# Nanobody variants against the RNA-binding protein YlxQ

The target is the RNA-binding protein YlxQ from Lactobacillales.

Target sequence: MNEGNRQKAMNLIGLAMRAGKLITGEELTIADIRNEKAKIVFVANDASENTKKKVKDKSSYYEVPCFELFSEAEITQMIGKPRKVFGIVDNGFAKKTKELIEG

Starting nanobody (VHH), numbered sequentially along the chain: EVQLLESGGGEVQPGGSLRLSCAASGFTFSYAPMSWYRQAPGKQREWVSTIFSYGATYYAESVKGRFTISRDNAKNTLYLQMSSLRAEDTAVYYCAKLLPRSEDIRVPSGLDYWGQGTLVTVKP

The two are predicted to dock like this:
């Protein structure tokens, strides 16, 4: 992902947070993966291997795209609180974010 | 609609190798876990291996060290490299896409998607 699209994705995720369209935290995000509300999921690239595996396995099983693109520090910058895991629960925001990530 | 088409089966001597392929369409292949199952004559269909969308692999104990599952997301293709084949590996092998209603990828259901299968025969 090029740096311009990375910054656009970060800005869009910040907008999604302000619009109430994110779910944040490991347990709440996994619950929304299971109930098909999470449309795209992120796990911090500096999260523990146990956390990454747990989130990535659930995402794979429920066919939700899952990315390790941001550190916890960058997630804090985007959403205003320290989180290692979050998801986008809105189709519009998720589609646009995916387009920026995948080109 | 989901379509799965296996190929690469055939007859092989004990200790031999085969590579199975499964061409997939009708879903976002790169997001889904994909599995191989097999069914020997007179037996229930059994789980062989699963590969998750991000590349993690899991194997039945009976095939560990002998079979390797892989995927090519760009070609929407699932593979099973089989080596050190034994008579008990003789079966129809199925490519499978399981519905996401169960988190146990080793237990198939009647609602899952299956190919027609490809026969592997290991000669006595």
């Amino acid at each position: 992902m090029n740096e311009g699209n990375r910054q656009k994705a970060m800005n869009l995720i910040g907008l999604a947070m302000r619009a109430g369209k994110l779910i944040t935290g490991e347990e709440l995000t996994i619950a929304d993966i299971r109930n098909e509300k999470a449309k795209i999921v992120f796990v911090a690239n500096d999260a523990s291997e146990n956390t990454k595996k747990k989130v990535k396995d659930k995402s794979s099983y429920y066919e939700v795209p899952c990315f390790e693109l941001f550190s916890e520090a960058e997630i804090t910058q985007m959403i205003g609180k320290p989180r290692k895991v979050f998801g986008i629960v809105d189709n519009g925001f998720a589609k646009k974010t995916k387009e920026l990530i995948e080109g | 609609e989901v379509q799965l088409l296996e190929s690469g089966g055939g007859e092989v001597q004990p200790g031999g190798s085969l590579r199975l392929s499964c061409a997939a369409s009708g879903f976002t292949f790169s997001y889904a876990p994909m599995s191989w199952y097999r069914q020997a004559p007179g037996k229930q269909r059994e789980w062989v291996s699963t590969i998750f969308s991000y590349g993690a692999t899991y194997y039945a104990e009976s095939v560990k060290g002998r079979f390797t599952i892989s995927r090519d997301n760009a070609k929407n293709t699932l593979y099973l490299q089989m080596s050190s084949l034994r008579a008990e590996d003789t079966a129809v092998y199925y490519c499978a896409k399981l519905l996401p209603r169960s988190e146990d990828i080793r237990v198939p259901s009647g609602l899952d998607y299956w190919g027609q299968g490809t026969l592997v025969t290991v000669k006595p």

All structures and effects on binding are computed estimates, and none has been tested by experiment.

## 1. Glutamine in place of Tyr54

The starting design is the first incumbent. This variant puts glutamine in place of its CDR2 residue Tyr54, which lies against target Lys56 and Asp57 and hydrogen-bonds to the aspartate. Following this edit, the binder is predicted to bind far less tightly. No reliable binding arrangement emerges. Glutamine can form hydrogen bonds, but probably lacks the reach and flat surface of tyrosine.

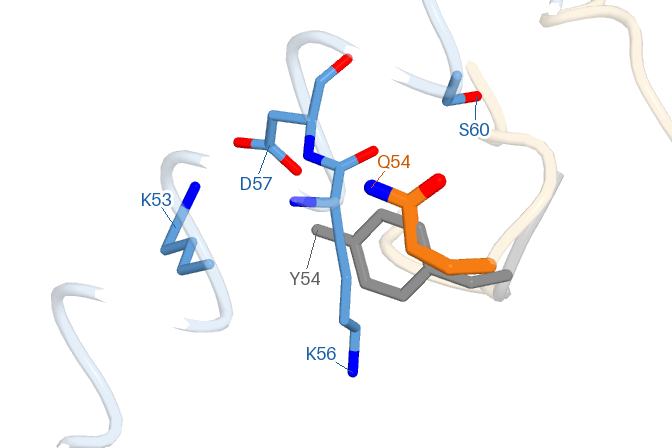
Glutamine (orange) in place of binder Tyr54 (gray), overlaid on the incumbent's pose, with target Lys53, Lys56, Asp57 and Ser60 in blue. Throughout, dashed lines are the polar contacts of just the one model drawn; only those that persist from model to model count as bonds in the text.

## 2. Arginine in place of Phe52

Binder Phe52, also in CDR2, rests on target Asp57 and Ser60. Arginine, when placed here in the incumbent, seems strongly unfavorable to predicted binding. The complex cannot be modeled with confidence. Although arginine could in principle pair with Asp57, this patch of helix may need an uncharged ring against it.

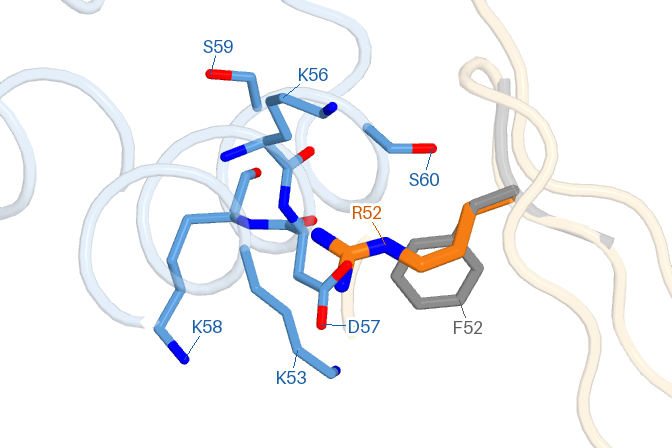
Arginine in place of binder Phe52, overlaid on the incumbent's pose, with target Lys53 and Lys56 through Ser60.

## 3. Glycine in place of Arg101

In the binder's CDR3, Arg101 only grazes target Tyr61. Glycine in its place is computed to be favorable for binding, and the variant becomes the incumbent. Gly101 forms a backbone-to-backbone hydrogen bond with Tyr61. Binder Pro100 shifts from target Tyr62 to Glu63, and binder Pro33 loses contact with Tyr61. Glycine's small size and flexibility plausibly let the loop approach the target's main chain.

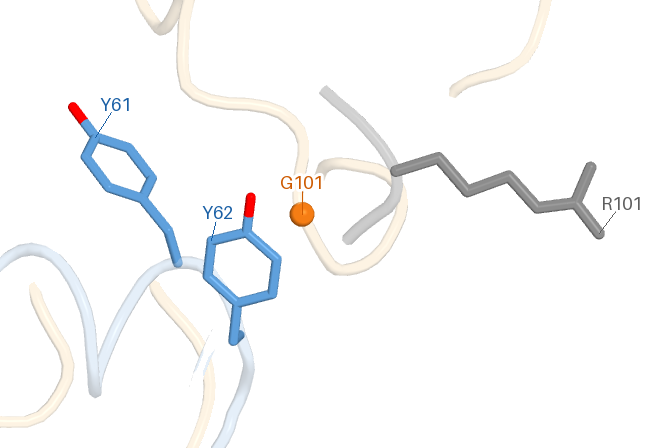
Glycine in place of binder Arg101, with target Tyr61 and Tyr62.

## 4. Alanine in place of Gly101

Alanine replaces the binder's new Gly101, whose backbone bonds to that of target Tyr61. What this variant does to predicted binding, relative to the incumbent, is reduce it, so glycine stays. Ala101 makes no stable target contact, and binder Pro100 returns from target Glu63 to Tyr62. Since neither alanine nor arginine makes the bond, the required loop shape may not tolerate a side chain here.

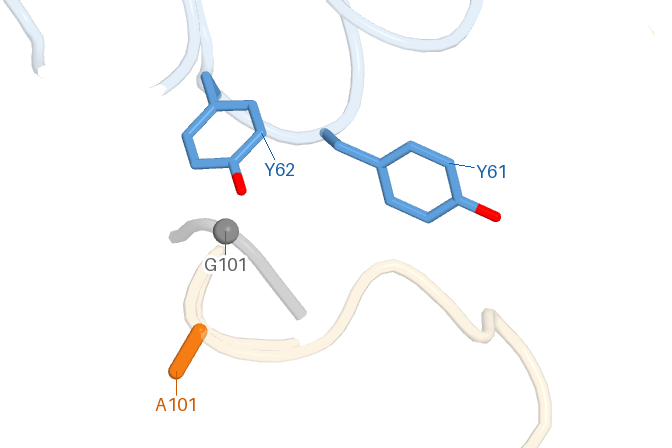
Alanine in place of binder Gly101, with target Tyr61 and Tyr62.

## 5. Tyrosine in place of Ser53

Binder Ser53 in CDR2 hydrogen-bonds to target Ser60 through both backbone and side chain. What tyrosine in its place does is sharply reduce expected binding. The variant has no dependable placement on the target. A large ring probably cannot fit where serine sits, and would carry its hydroxyl too far out.

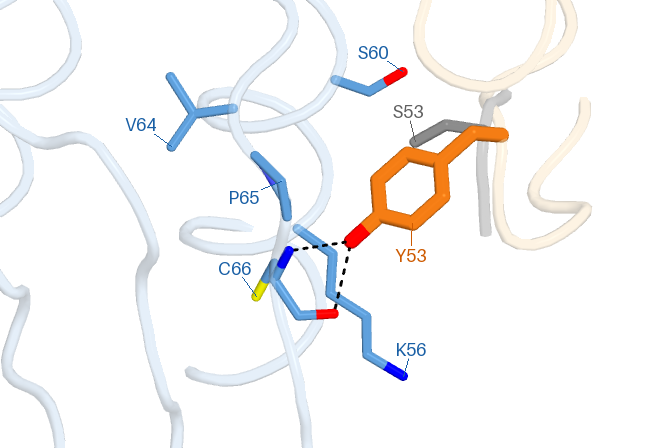
Tyrosine in place of binder Ser53, with target Lys56, Ser60, Val64, Pro65 and Cys66.

## 6. Valine in place of Tyr31

Tyr31 in the binder's CDR1 leans on the target loop residues Glu63 and Pro65. Following its replacement by valine, the binder is expected to hold the target much less tightly. Its position becomes uncertain, perhaps because a short, branched hydrocarbon offers neither the reach nor the polar tip of tyrosine.

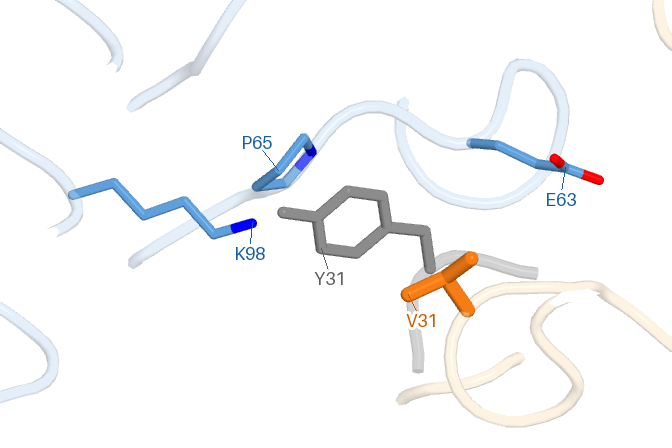
Valine in place of binder Tyr31, with target Glu63, Pro65 and Lys98.

## 7. Arginine in place of Phe52, with Gly101 present

In the incumbent carrying Gly101, binder Phe52 touches target Tyr61 as well as Asp57 and Ser60. It seems from the modeling that arginine, placed in this background, is highly unfavorable to binding. Again no credible complex results, which suggests that the CDR3 backbone bond cannot make up for the lost ring.

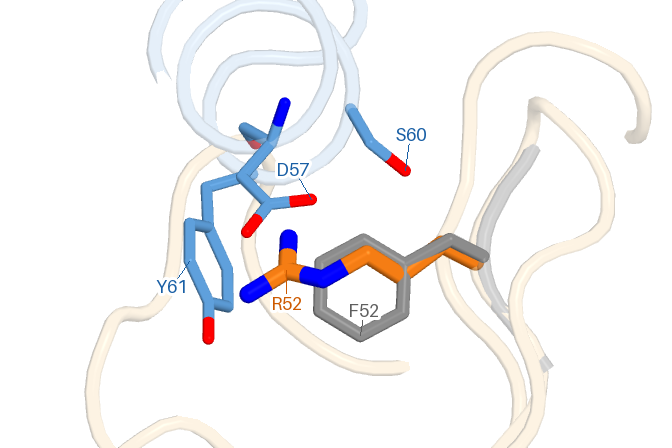
Arginine in place of binder Phe52, overlaid on the incumbent's pose, with target Asp57, Ser60 and Tyr61.

## 8. Threonine in place of Ser53

Threonine keeps the hydroxyl with which binder Ser53 bonds to target Ser60, and adds a methyl group. The edit is predicted to be very unfavorable for binding. No contacts can be assigned reliably. The site may be so snug that even one added methyl crowds it or turns the hydroxyl away.

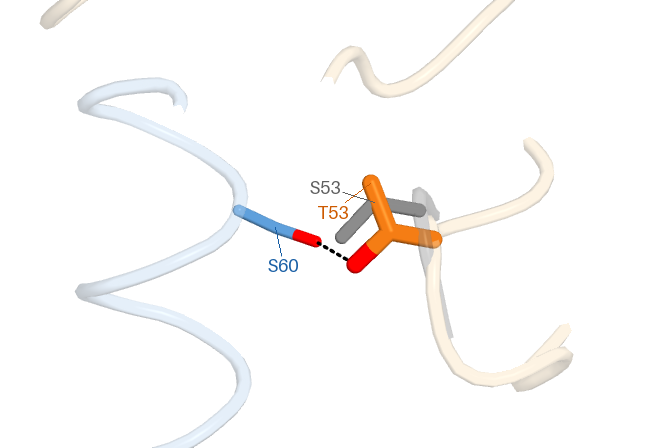
Threonine in place of binder Ser53, with target Ser60.

## 9. Phenylalanine in place of Tyr31

Phenylalanine removes only the hydroxyl from binder Tyr31, which lies against target Glu63 and Pro65. Relative to the incumbent, what this variant does to computed binding is reduce it greatly. The binding geometry is left unresolved. A ring alone appears insufficient, although the incumbent's contacts do not explain why the hydroxyl should matter so much.

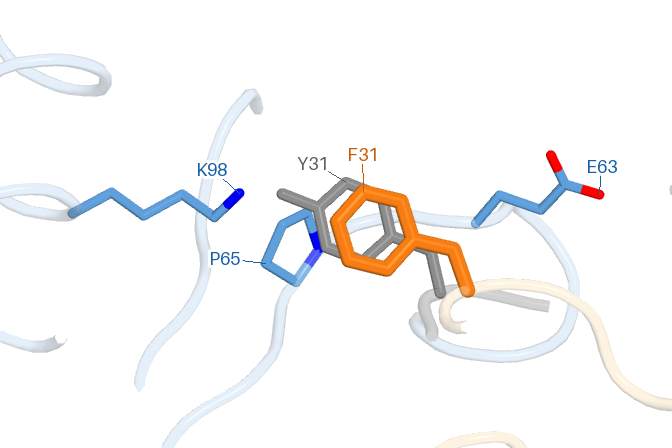
Phenylalanine in place of binder Tyr31, with target Glu63, Pro65 and Lys98.

## 10. Isoleucine in place of Tyr31

Isoleucine brings a branched, nonpolar side chain to where binder Tyr31 meets target Glu63 and Pro65. What the edit does, in essence, is cut predicted binding severely. No trustworthy arrangement is found. Isoleucine is larger than valine, so added hydrophobic bulk seems no substitute for tyrosine.

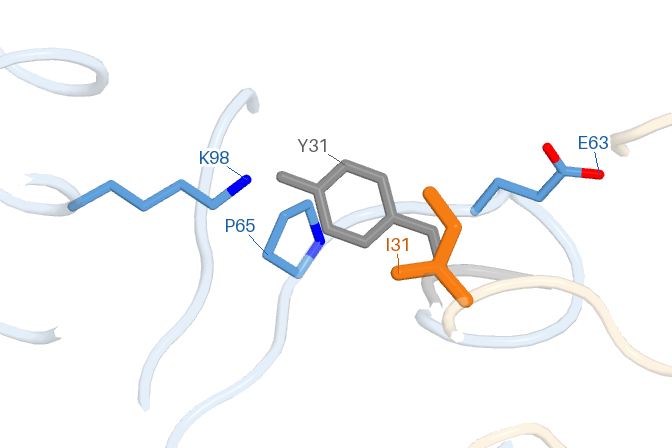
Isoleucine in place of binder Tyr31, with target Glu63, Pro65 and Lys98.

## 11. Phenylalanine in place of Tyr54

Binder Tyr54 covers target Lys56 and Asp57 and hydrogen-bonds to the latter. With phenylalanine in its place, the binder is predicted to bind far less tightly. The model cannot settle on a bound position. Together with the glutamine variant, this suggests that the site needs both the ring and a hydroxyl presented to Asp57.

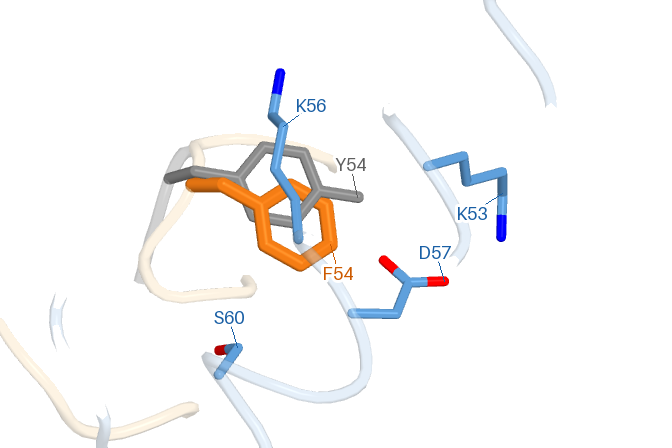
Phenylalanine in place of binder Tyr54, overlaid on the incumbent's pose, with target Lys53, Lys56, Asp57 and Ser60.

## 12. Asparagine in place of Tyr31

Asparagine offers a small polar group where binder Tyr31 contacts target Glu63 and Pro65. Placed in the incumbent, it seems strongly unfavorable to modeled binding. The interface is no longer well defined. Polarity without the length and ring of tyrosine apparently does not serve here.

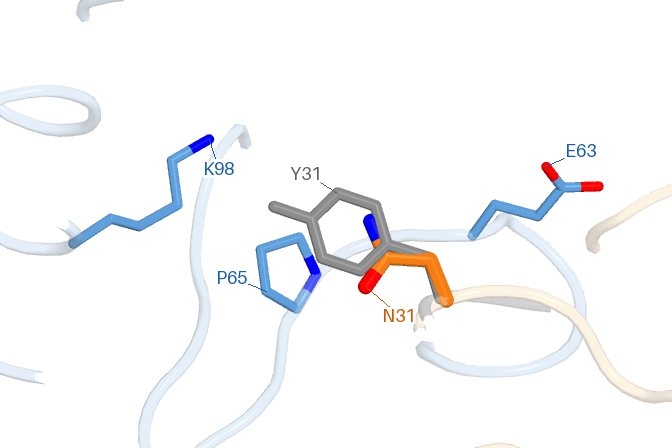
Asparagine in place of binder Tyr31, overlaid on the incumbent's pose, with target Glu63, Pro65 and Lys98.

## 13. Isoleucine in place of Pro33

Binder Pro33 in CDR1 touches target Ser60. Isoleucine in its place is predicted to be favorable for binding, and joins Gly101 in the incumbent. Ile33 reaches both Ser60 and Tyr61 on the target, while binder Ala32 loses its contact with target Glu63. The longer nonpolar side chain probably fills space beside Tyr61, restoring a contact lost when Gly101 was introduced.

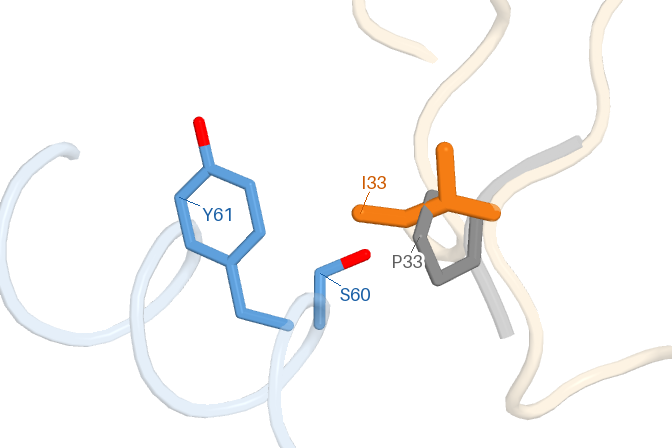
Isoleucine in place of binder Pro33, with target Ser60 and Tyr61.

## 14. Leucine in place of Ser53

Leucine replaces binder Ser53, the hydrogen-bonding partner of target Ser60. What this variant does to expected binding, relative to the incumbent, is lower it steeply. No convincing complex is obtained. Leucine lacks a hydroxyl and, like tyrosine and threonine, is larger than serine, consistent with a cramped polar site.

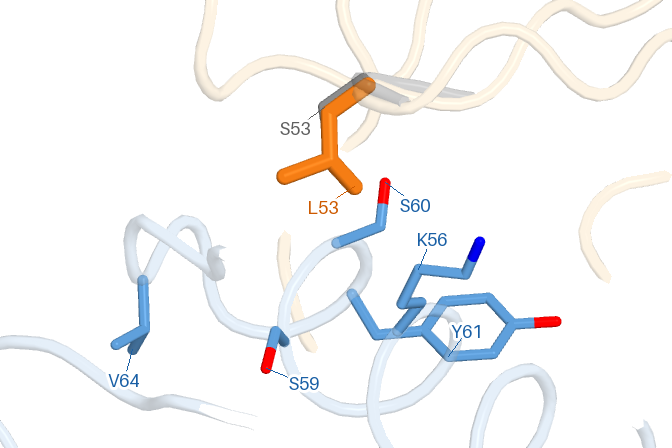
Leucine in place of binder Ser53, overlaid on the incumbent's pose, with target Lys56, Ser59, Ser60, Tyr61 and Val64.

## 15. Arginine in place of Pro100

Binder Pro100 in CDR3 sits against target Glu63. What arginine in its place does is boost predicted binding, and the edit is carried forward. Arg100 contacts both Tyr62 and Glu63 on the target. Its long side chain likely covers more surface, and its positive charge may suit the acidic surroundings, although no salt bridge is seen for it.

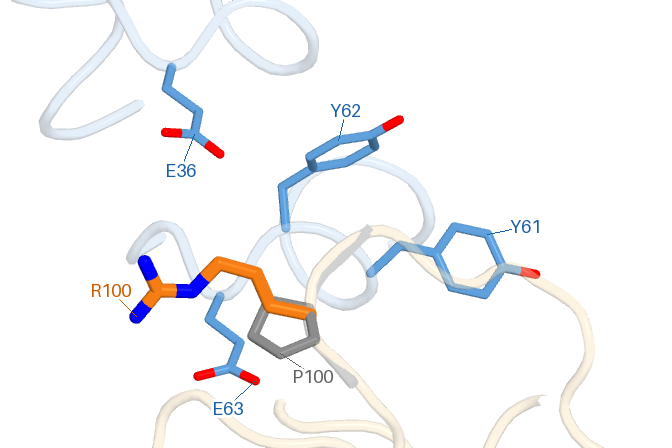
Arginine in place of binder Pro100, with target Glu36, Tyr61, Tyr62 and Glu63.

## 16. Arginine in place of Leu99

Binder Leu99 in CDR3 makes only glancing contact with target Tyr61. Following its replacement by arginine, the binder is predicted to bind more tightly, and this variant becomes the incumbent. Arg99 likewise just brushes Tyr61, so the contacts do not explain the gain. An effect on loop shape or longer-range electrostatics is possible.

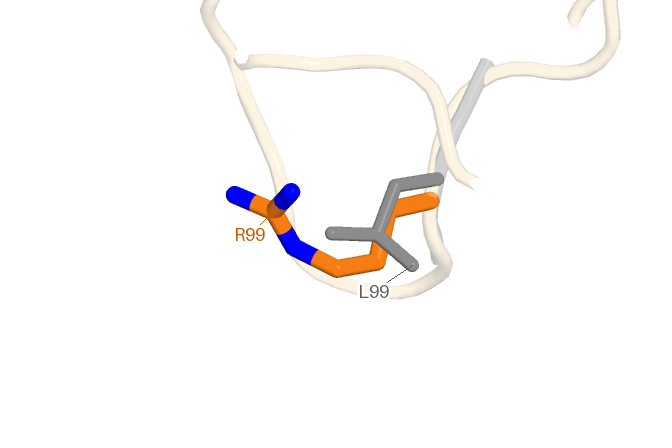
Arginine in place of binder Leu99, with no target residue near enough to be drawn.

## The resulting design and the target's preferences

The best design overall is variant 16, which carries Ile33, Arg99, Arg100 and Gly101. It is predicted to bind far better than the start, and its interface is modeled with confidence.

Final sequence: EVQLLESGGGEVQPGGSLRLSCAASGFTFSYAIMSWYRQAPGKQREWVSTIFSYGATYYAESVKGRFTISRDNAKNTLYLQMSSLRAEDTAVYYCAKLRRGSEDIRVPSGLDYWGQGTLVTVKP

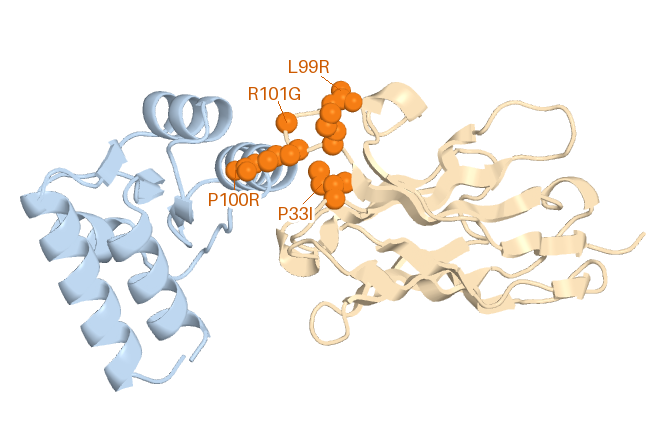
The whole final complex, with the target in pale blue, the binder in pale orange and the side chains that differ from the start as orange spheres.

The predictions favor a binder that covers the target's helical surface from Lys53 to Tyr62 and the adjoining loop at Glu63 and Pro65. In CDR2, they favor the ring of Phe52 against target Asp57, Ser60 and Tyr61, the small Ser53 bonded to target Ser60, and Tyr54 bonded to target Asp57. In CDR1, they favor nonpolar Ile33 beside target Ser60 and Tyr61, and Tyr31 on the loop. In the final model Tyr31 also hydrogen-bonds to target Lys98, a possible reason for the importance of its hydroxyl.

In CDR3, the preference is for Gly101, whose backbone bonds to target Tyr61, and for arginine at positions 99 and 100. Binder Arg100 now touches target Glu36, Tyr62 and Glu63 and bonds to the backbone of Tyr62. Binder Lys97 and Glu103 form salt bridges with target Glu63 and Lys58, respectively, and binder Tyr58 hydrogen-bonds to target Lys53, though no variant tests these three positions.

The predictions argue against replacing binder Tyr31 or Tyr54, even with phenylalanine, and against enlarging Ser53, putting arginine in place of Phe52 or adding a side chain at position 101.